# Designing a minibinder for a universal stress protein

The target is a universal stress protein from Salinisphaera sp. PC39, or possibly one domain of it.

Target sequence: MANKLLVPIDLNQEEVLDPVFKAVTELAAAHDAEVDLLTVVPNLDAGIFPYVSQDLLQQTLDAANKRIREIGETRLGDSGLTWRAEALIGPIARTIVDTAEDKGSDLIVMASHDPGVLDILLGSVADQVLRRAHCSVLIVRQRPQR

The starting design is a 67-residue minibinder: MTEEERLREERRRELIRLAAEAMERSRRARRAGFRRYSRRTRMQWEGDTWIDIPFAGTAEEAEAEAQ

Predicted complex (target, then binder):
């Protein structure tokens, strides 16, 4: 029975990828785990963009799919690991949690991009995932404030 | 082996151990119906980053443990 990691990637915050992928490759190699890379394109139709055209959303999704696949090839392509990459449209935290459940992920491995935001309830994707996930979460974060 | 290499290897082993435990908790919850456990583990990782493995009980307990 293979272990499964879900690795959400924020394409707007690629500076944190090094420590995340170092952890992911160590864990997947040690536990013979498969790696699912995920990026979420937020659906803005509920906010100030209720009329975003389907063509624009599709173009954004296509670009996100291309970029997450490129990241996977760069970071995992020579690793010998089994991995996949996809982009989805939806609310970010909900989509992460639903994907983990649909794929049967054993661990979500994700970054926290704002060291102060994890201790504040609103706006943090990592905090929202922690509240909703039905599997364990491993967070790579900057050093906690005092 | 240098001190830096020794510390790096120890951090790697600890990560592997903690993640194995976390994944086993996910499987138990899936098999037995959902019940989260409140545990929090932190370790120094790369540079100025840290790894945090909070596995919480209920959603309310998870929020309390994350603070």
């Amino acid at each position: 029975m293979a272990n499964k990691l879900l690795v959400p990637i924020d394409l707007n915050q690629e500076e944190v990828l090094d420590p995340v992928f170092k952890a992911v490759t160590e864990l997947a190699a040690a536990h013979d785990a498969e790696v699912d890379l995920l990026t979420v394109v937020p659906n803005l139709d509920a906010g100030i963009f209720p009329y975003v055209s389907q063509d624009l959303l599709q173009q954004t999704l296509d670009a996100a799919n291309k970029r997450i696949r490129e990241i996977g090839e760069t970071r995992l392509g020579d690793s010998g690991l089994t991995w996949r990459a996809e982009a989805l449209i939806g609310p970010i935290a909900r989509t992460i949690v639903d994907t983990a459940e649909d794929k049967g992920s054993d661990l979500i491995v994700m970054a926290s991009h704002d060291p102060g935001v994890l201790d504040i309830l609103l706006g943090s994707v990592a905090d929202q995932v922690l509240r909703r996930a039905h599997c364990s979460v491993l967070i790579v974060r900057q050093r906690p404030q005092r | 082996m240098t001190e830096e290499e020794r510390l790096r290897e120890e951090r790697r082993r600890e990560l592997i151990r903690l993640a194995a435990e976390a994944m086993e908790r996910s499987r138990r919850a899936r098999r037995a119906g959902f019940r989260r456990y409140s545990r929090r583990t932190r370790m120094q990782w790369e540079g100025d980053t840290w790894i945090d493995i909070p596995f919480a009980g209920t959603a309310e307990e998870a929020e309390a443990e994350a603070q």

The site includes the target's helix from Pro19 to His31, its strand from Val137 to Gln142, and nearby loops. The binder faces it with a helix and two strands. Every structure and binding effect here is computed, not measured.

Each candidate is compared with the parent sequence, the best design so far. Edited residues always belong to the binder.

## 1. Methionine 23 to arginine, aspartate 48 to tyrosine

Helical Met23 packs against target Asn3, His31, Asp106 and Leu107, while loop residue Asp48 pairs its backbone with target Arg143. Computed binding falls sharply. No reliable pose emerges, so neither edit can be singled out.

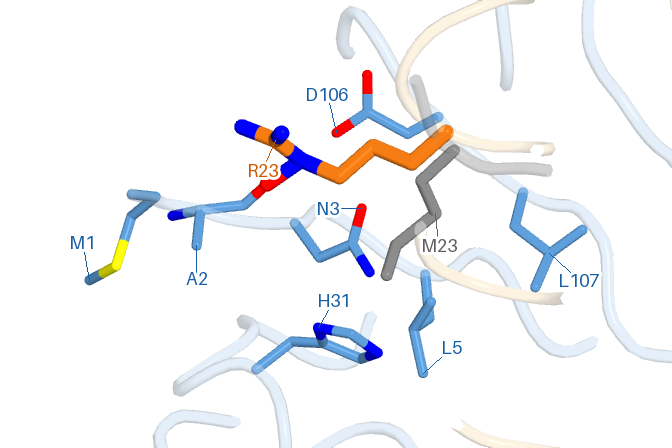
Methionine 23 to arginine near target Asn3, His31, Asp106 and Leu107, with the old side chain gray, the new one orange and target residues blue. Each close-up shows one of several predicted models, with close polar atoms joined by dashes; a bond that most other predictions lack is treated as absent in the text.

## 2. Glutamate 24 to arginine, threonine 49 to isoleucine

Glu24, in the helix, has no stable target contact; Thr49, in the second strand, rests on target Pro19. The pair brings a large predicted gain and enters the parent sequence.

Ile49 keeps Pro19 and reaches target Gln142, while Arg24 makes no lasting contact. Binder Tyr37 now packs on target Leu130 and hydrogen-bonds to the backbone of Ala133 and Cys135. Isoleucine suits both a strand and a nonpolar neighbor, but the credit cannot be divided.

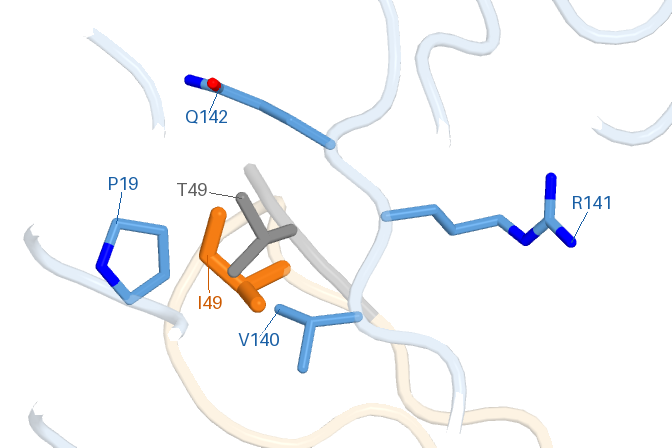
Threonine 49 to isoleucine, with target Pro19 and Gln142.

## 3. Aspartate 52 to tyrosine

Asp52, in the second strand, pairs its backbone with target Ile139 and forms a salt bridge with Arg141. The edit is predicted to be strongly deleterious.

Tyr52 packs on target Leu130 and Ile139, but its backbone now pairs with Val137, and the binder moves. The strand appears to slip by two residues, changing its register, the alignment of paired strands.

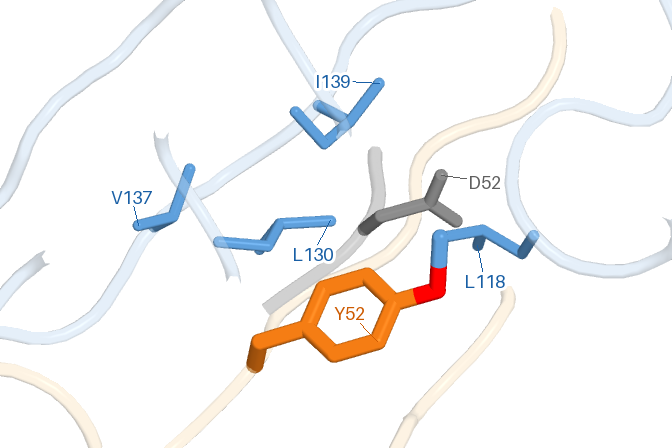
Aspartate 52 to tyrosine near target Leu130, Val137 and Ile139, with the old binder overlaid on the new pose.

## 4. Serine 38 to tryptophan

Ser38, in the first strand, has no consistent target partner. The result is a large predicted loss. Trp38 packs on target Leu130, while binder Tyr37 loses that contact and its hydrogen bonds. The bulky ring probably displaces a more useful neighbor.

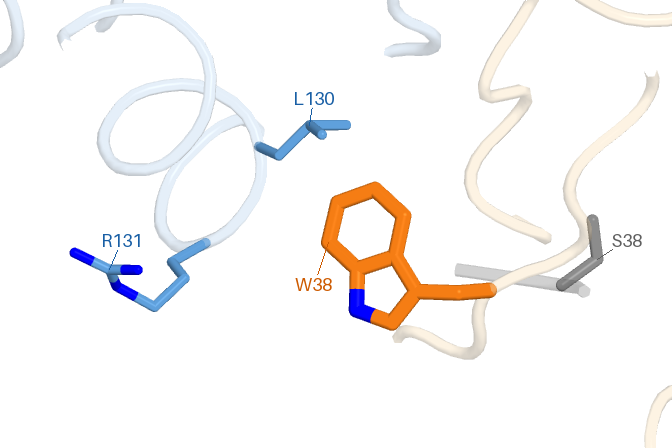
Serine 38 to tryptophan, with target Leu130 and Arg131.

## 5. Arginine 40 to histidine

Arg40, in the first strand, lies near target Arg141, another positive charge. The edit is predicted to be neutral and is not kept. His40 has no regular contact, suggesting that the repulsion costs little.

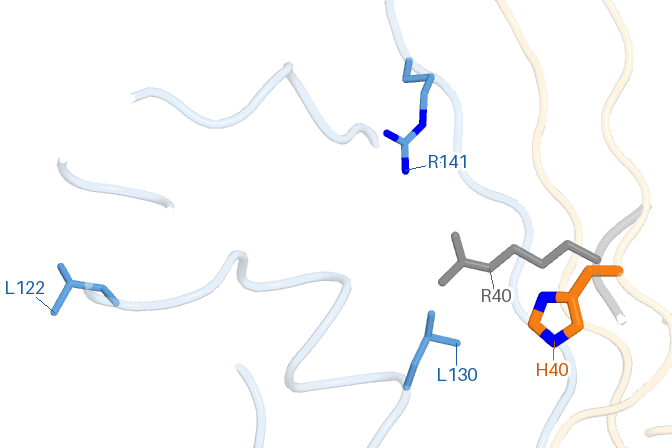
Arginine 40 to histidine, with target Leu122, Leu130 and Arg141.

## 6. Alanine 19 to valine

Ala19, in the helix, touches target Leu27. Computed binding goes up, and the edit joins the parent sequence. Val19 keeps Leu27 and adds target His31 and Leu107. Its extra methyl groups likely fill a largely nonpolar space that alanine leaves open.

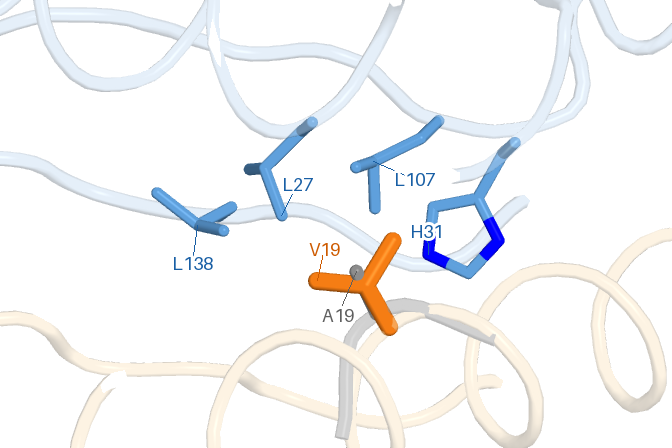
Alanine 19 to valine, with target Leu27, His31 and Leu107.

## 7. Aspartate 52 to tyrosine

In the updated parent sequence, Asp52 still pairs with the backbone of target Ile139, though without its salt bridge. Computed binding drops steeply again. Tyr52 pairs with target Val137 in a shifted pose, so altered register seems a better explanation than a missing salt bridge.

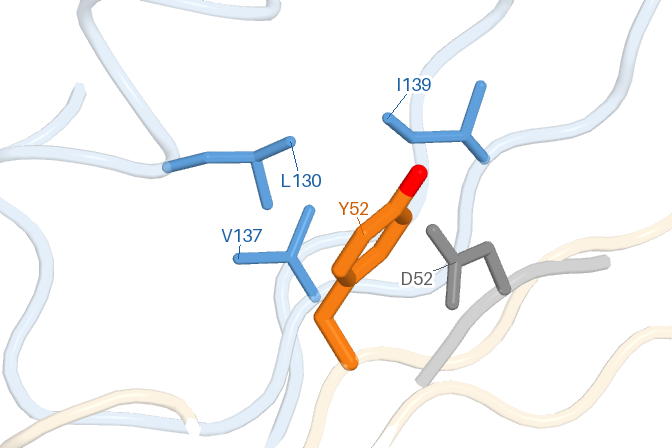
Aspartate 52 to tyrosine beside target Leu130, Val137 and Ile139, with the old binder superposed on the new pose.

## 8. Aspartate 52 to alanine, alanine 56 to histidine

Asp52 pairs with target Ile139; Ala56, further along the strand, packs on target Cys135 and makes a backbone hydrogen bond with Ser136. Together the edits give a large predicted loss.

Ala52 pairs with target Val137, and His56 bonds to the backbone of Ala133. The slip recurs with a small residue at 52, hinting that aspartate helps set the register, although His56 may contribute.

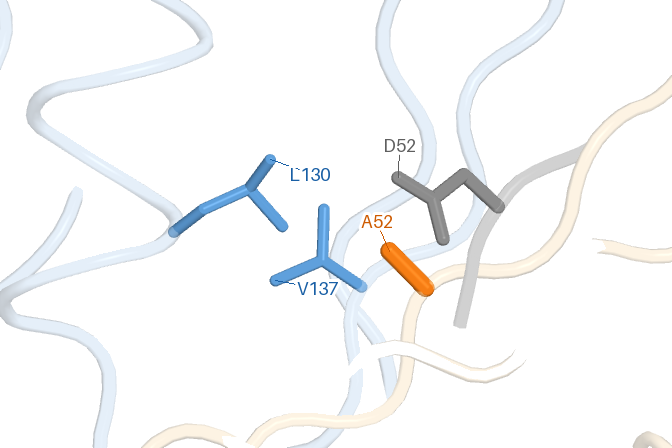
Aspartate 52 to alanine near target Leu130 and Val137, with the old binder overlaid on the new pose.

## 9. Alanine 56 to lysine

Ala56 sits against target Cys135 and Ser136. Lysine is predicted to be highly deleterious. It keeps both contacts and bonds to the backbone of target Leu130, but binder Tyr37 loses its hydrogen bonds, as it does with His56. Larger side chains here may crowd the tyrosine.

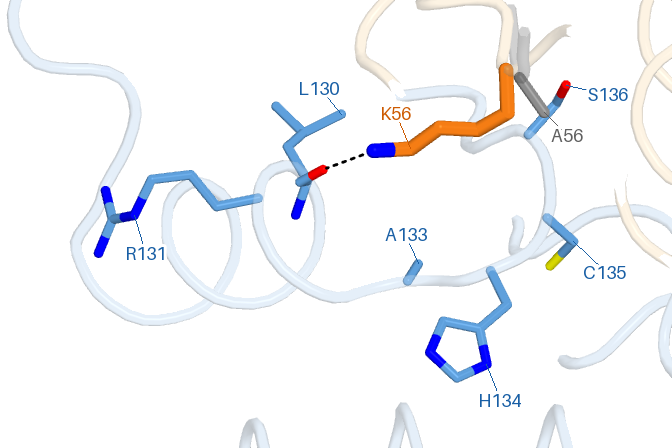
Alanine 56 to lysine, with target Leu130, Cys135 and Ser136.

## 10. Arginine 30 to serine

Helical Arg30 packs on target Gly104, hydrogen-bonds to the Ser105 backbone and forms a salt bridge with Asp106. Computed binding goes far down. Ser30 keeps none of these contacts, presumably lacking the reach and positive charge that suit this loop.

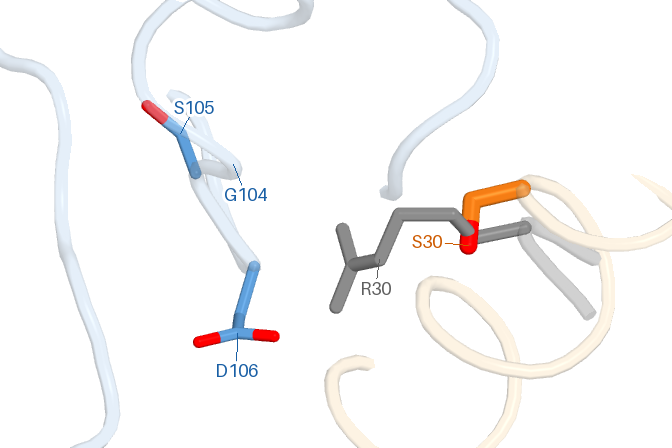
Arginine 30 to serine, with target Gly104, Ser105 and Asp106.

## 11. Methionine 23 to valine, glutamate 46 to aspartate

Met23 now contacts target Asn3, His31 and Asp106. Glu46, in the first strand, packs against and forms a salt bridge with target Lys22, near the like-charged Glu26. A large predicted loss follows.

Val23 touches only Asp106, and Asp46 keeps the salt bridge without the packing. Either shortening could be responsible.

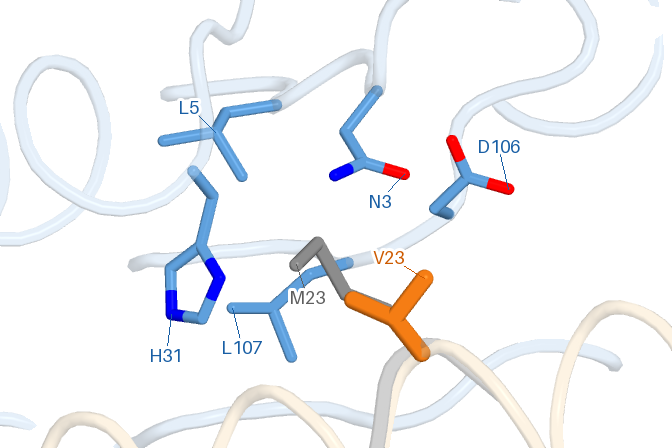
Methionine 23 to valine, with target Asn3, His31 and Asp106.

## 12. Methionine 23 to asparagine, tryptophan 50 to serine

Met23 spans target Asn3, His31 and Asp106. Trp50, in the second strand, packs on target Arg143 and pairs its backbone with Arg141. The combination is predicted to be strongly deleterious.

Asn23 only grazes the target, and Ser50 retains just the backbone pairing. Both edits remove packing surface, and both may matter.

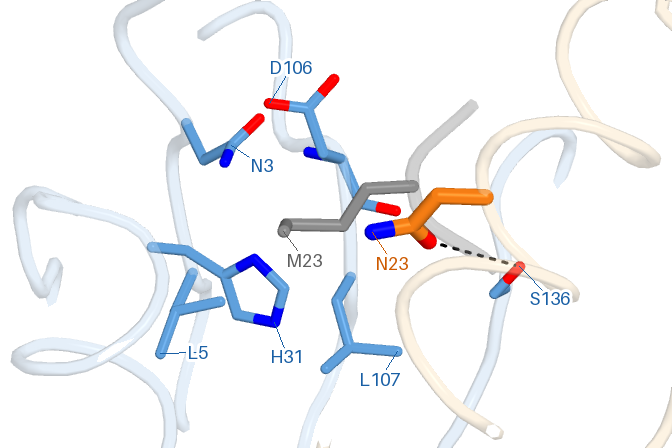
Methionine 23 to asparagine, with target Asp106, Leu107 and Ser136.

## 13. Alanine 22 to methionine, aspartate 48 to leucine

Helical Ala22 makes a backbone hydrogen bond with target Ser136; Asp48 packs and pairs with target Arg143. Computed binding declines sharply.

Met22 adds packing on target Leu107, Ser136 and Leu138, but Leu48 only brushes the target, and binder Tyr37 loses contacts. Crowding at 22 and a loosened loop at 48 are both plausible causes.

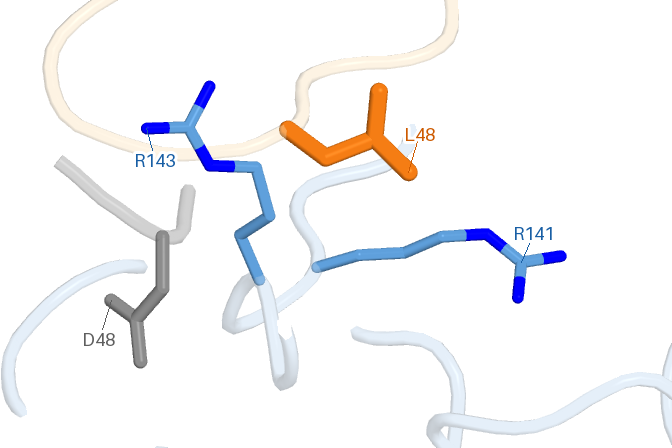
Aspartate 48 to leucine near target Arg141 and Arg143, with the old binder superposed on the new pose.

## 14. Isoleucine 53 to valine

Ile53, in the second strand, packs on target Leu138. The predicted loss is large. Val53, just one carbon smaller, makes no lasting contact, and binder Val19 and Tyr37 lose some of theirs. Isoleucine's reach probably helps seat the surrounding interface.

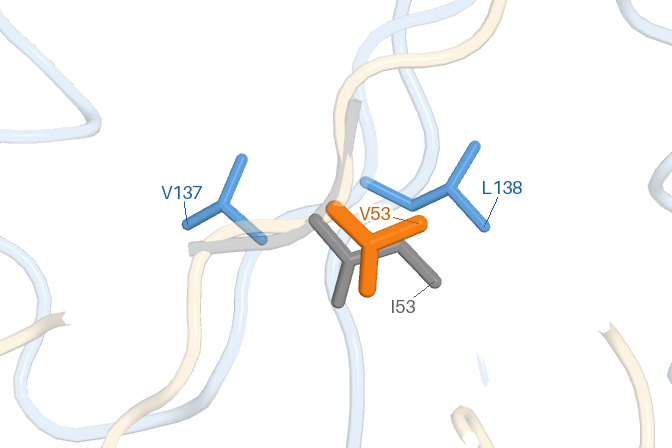
Isoleucine 53 to valine, with target Val137 and Leu138.

## 15. Methionine 23 to aspartate

Met23 lies against target Asn3, His31 and Asp106. Computed binding goes down markedly. Asp23 hydrogen-bonds to target Ser136, but the packing disappears and the binder shifts. A long, nonpolar side chain seems to suit this spot, and a negative charge near target Asp106 may add to the cost.

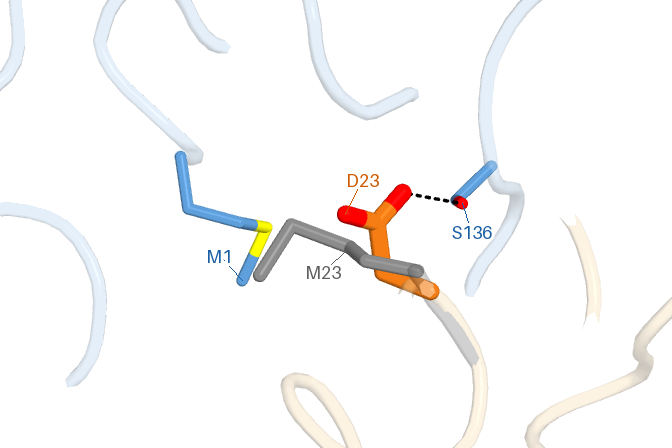
Methionine 23 to aspartate near target Met1 and Ser136, with the old binder overlaid on the new pose.

## 16. Phenylalanine 55 to histidine

Phe55, in the second strand, only skims target Ser136. The edit is predicted to be deleterious, though less severely than the previous one. His55 skims the same residue, so its own contacts do not explain the result. Binder Val19, Tyr37 and Pro54 lose some packing, suggesting an indirect effect.

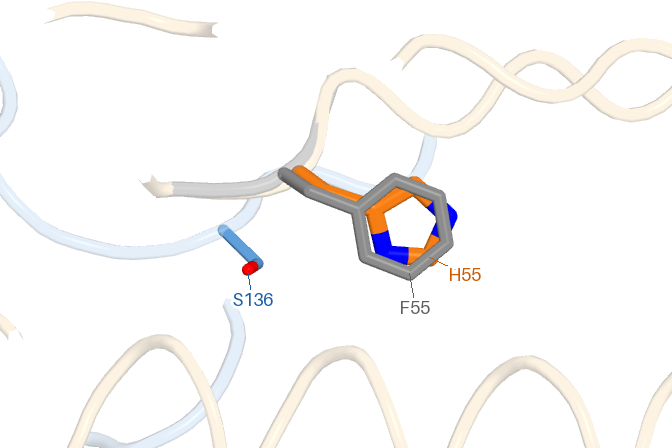
Phenylalanine 55 to histidine, with target Ser136.

## 17. Tyrosine 37 to glutamate, isoleucine 53 to valine

Tyr37, in the first strand, packs on target Leu130, Cys135 and Val137 and hydrogen-bonds to the Ala133 and Cys135 backbone. Ile53 rests on target Leu138. The pair produces a large predicted loss.

Glu37 holds no stable contact, Val53 hardly reaches the target, and the pose changes. Glutamate seems ill suited to this nonpolar patch, but Val53 alone already causes a large predicted loss, leaving the cost of Glu37 uncertain.

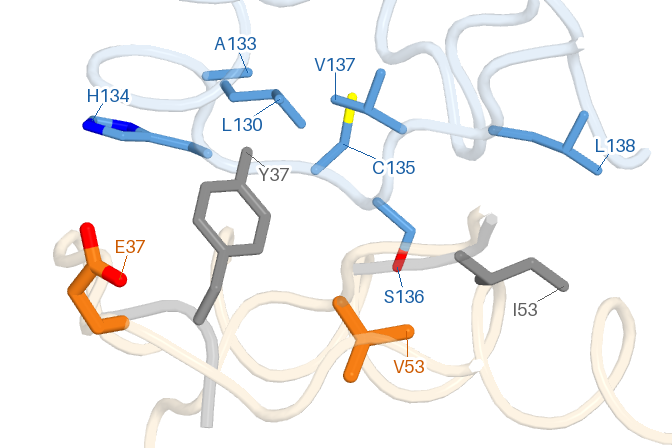
Tyrosine 37 to glutamate and isoleucine 53 to valine, with target Leu130, Cys135, Val137 and Leu138.

## What this target wants

Candidate 6 is the best design, with a large predicted gain over the start and a confidently modelled interface. It carries alanine 19 to valine, glutamate 24 to arginine and threonine 49 to isoleucine.

Final sequence: MTEEERLREERRRELIRLVAEAMRRSRRARRAGFRRYSRRTRMQWEGDIWIDIPFAGTAEEAEAEAQ

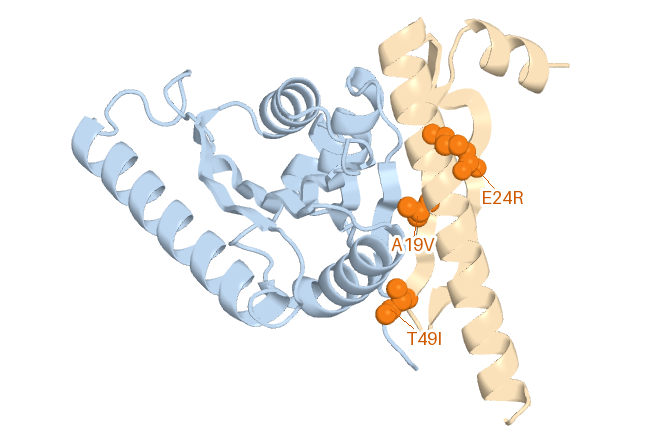
The final complex, with the target pale blue, the binder pale orange and side chains that differ from the start as orange spheres.

Along the binder's helix, the predictions favor valine at 19 against target Leu27, His31 and Leu107, long nonpolar methionine at 23, and arginine at 30 beside target Asp106.

Along the strands, they favor backbone pairing with target Val137 to Arg143, with aspartate at 52 and isoleucine at 53 against target Leu138. Isoleucine at 49, on target Pro19, is supported only together with Arg24. Binder Tyr37 appears to anchor the patch around target Leu130 and Cys135, although it is never edited alone.

The predictions argue against bulk at binder positions 38 and 56, shorter or charged residues at 23, and histidine in place of Phe55. Above all, they disfavor new contacts that come at the expense of strand register or existing packing.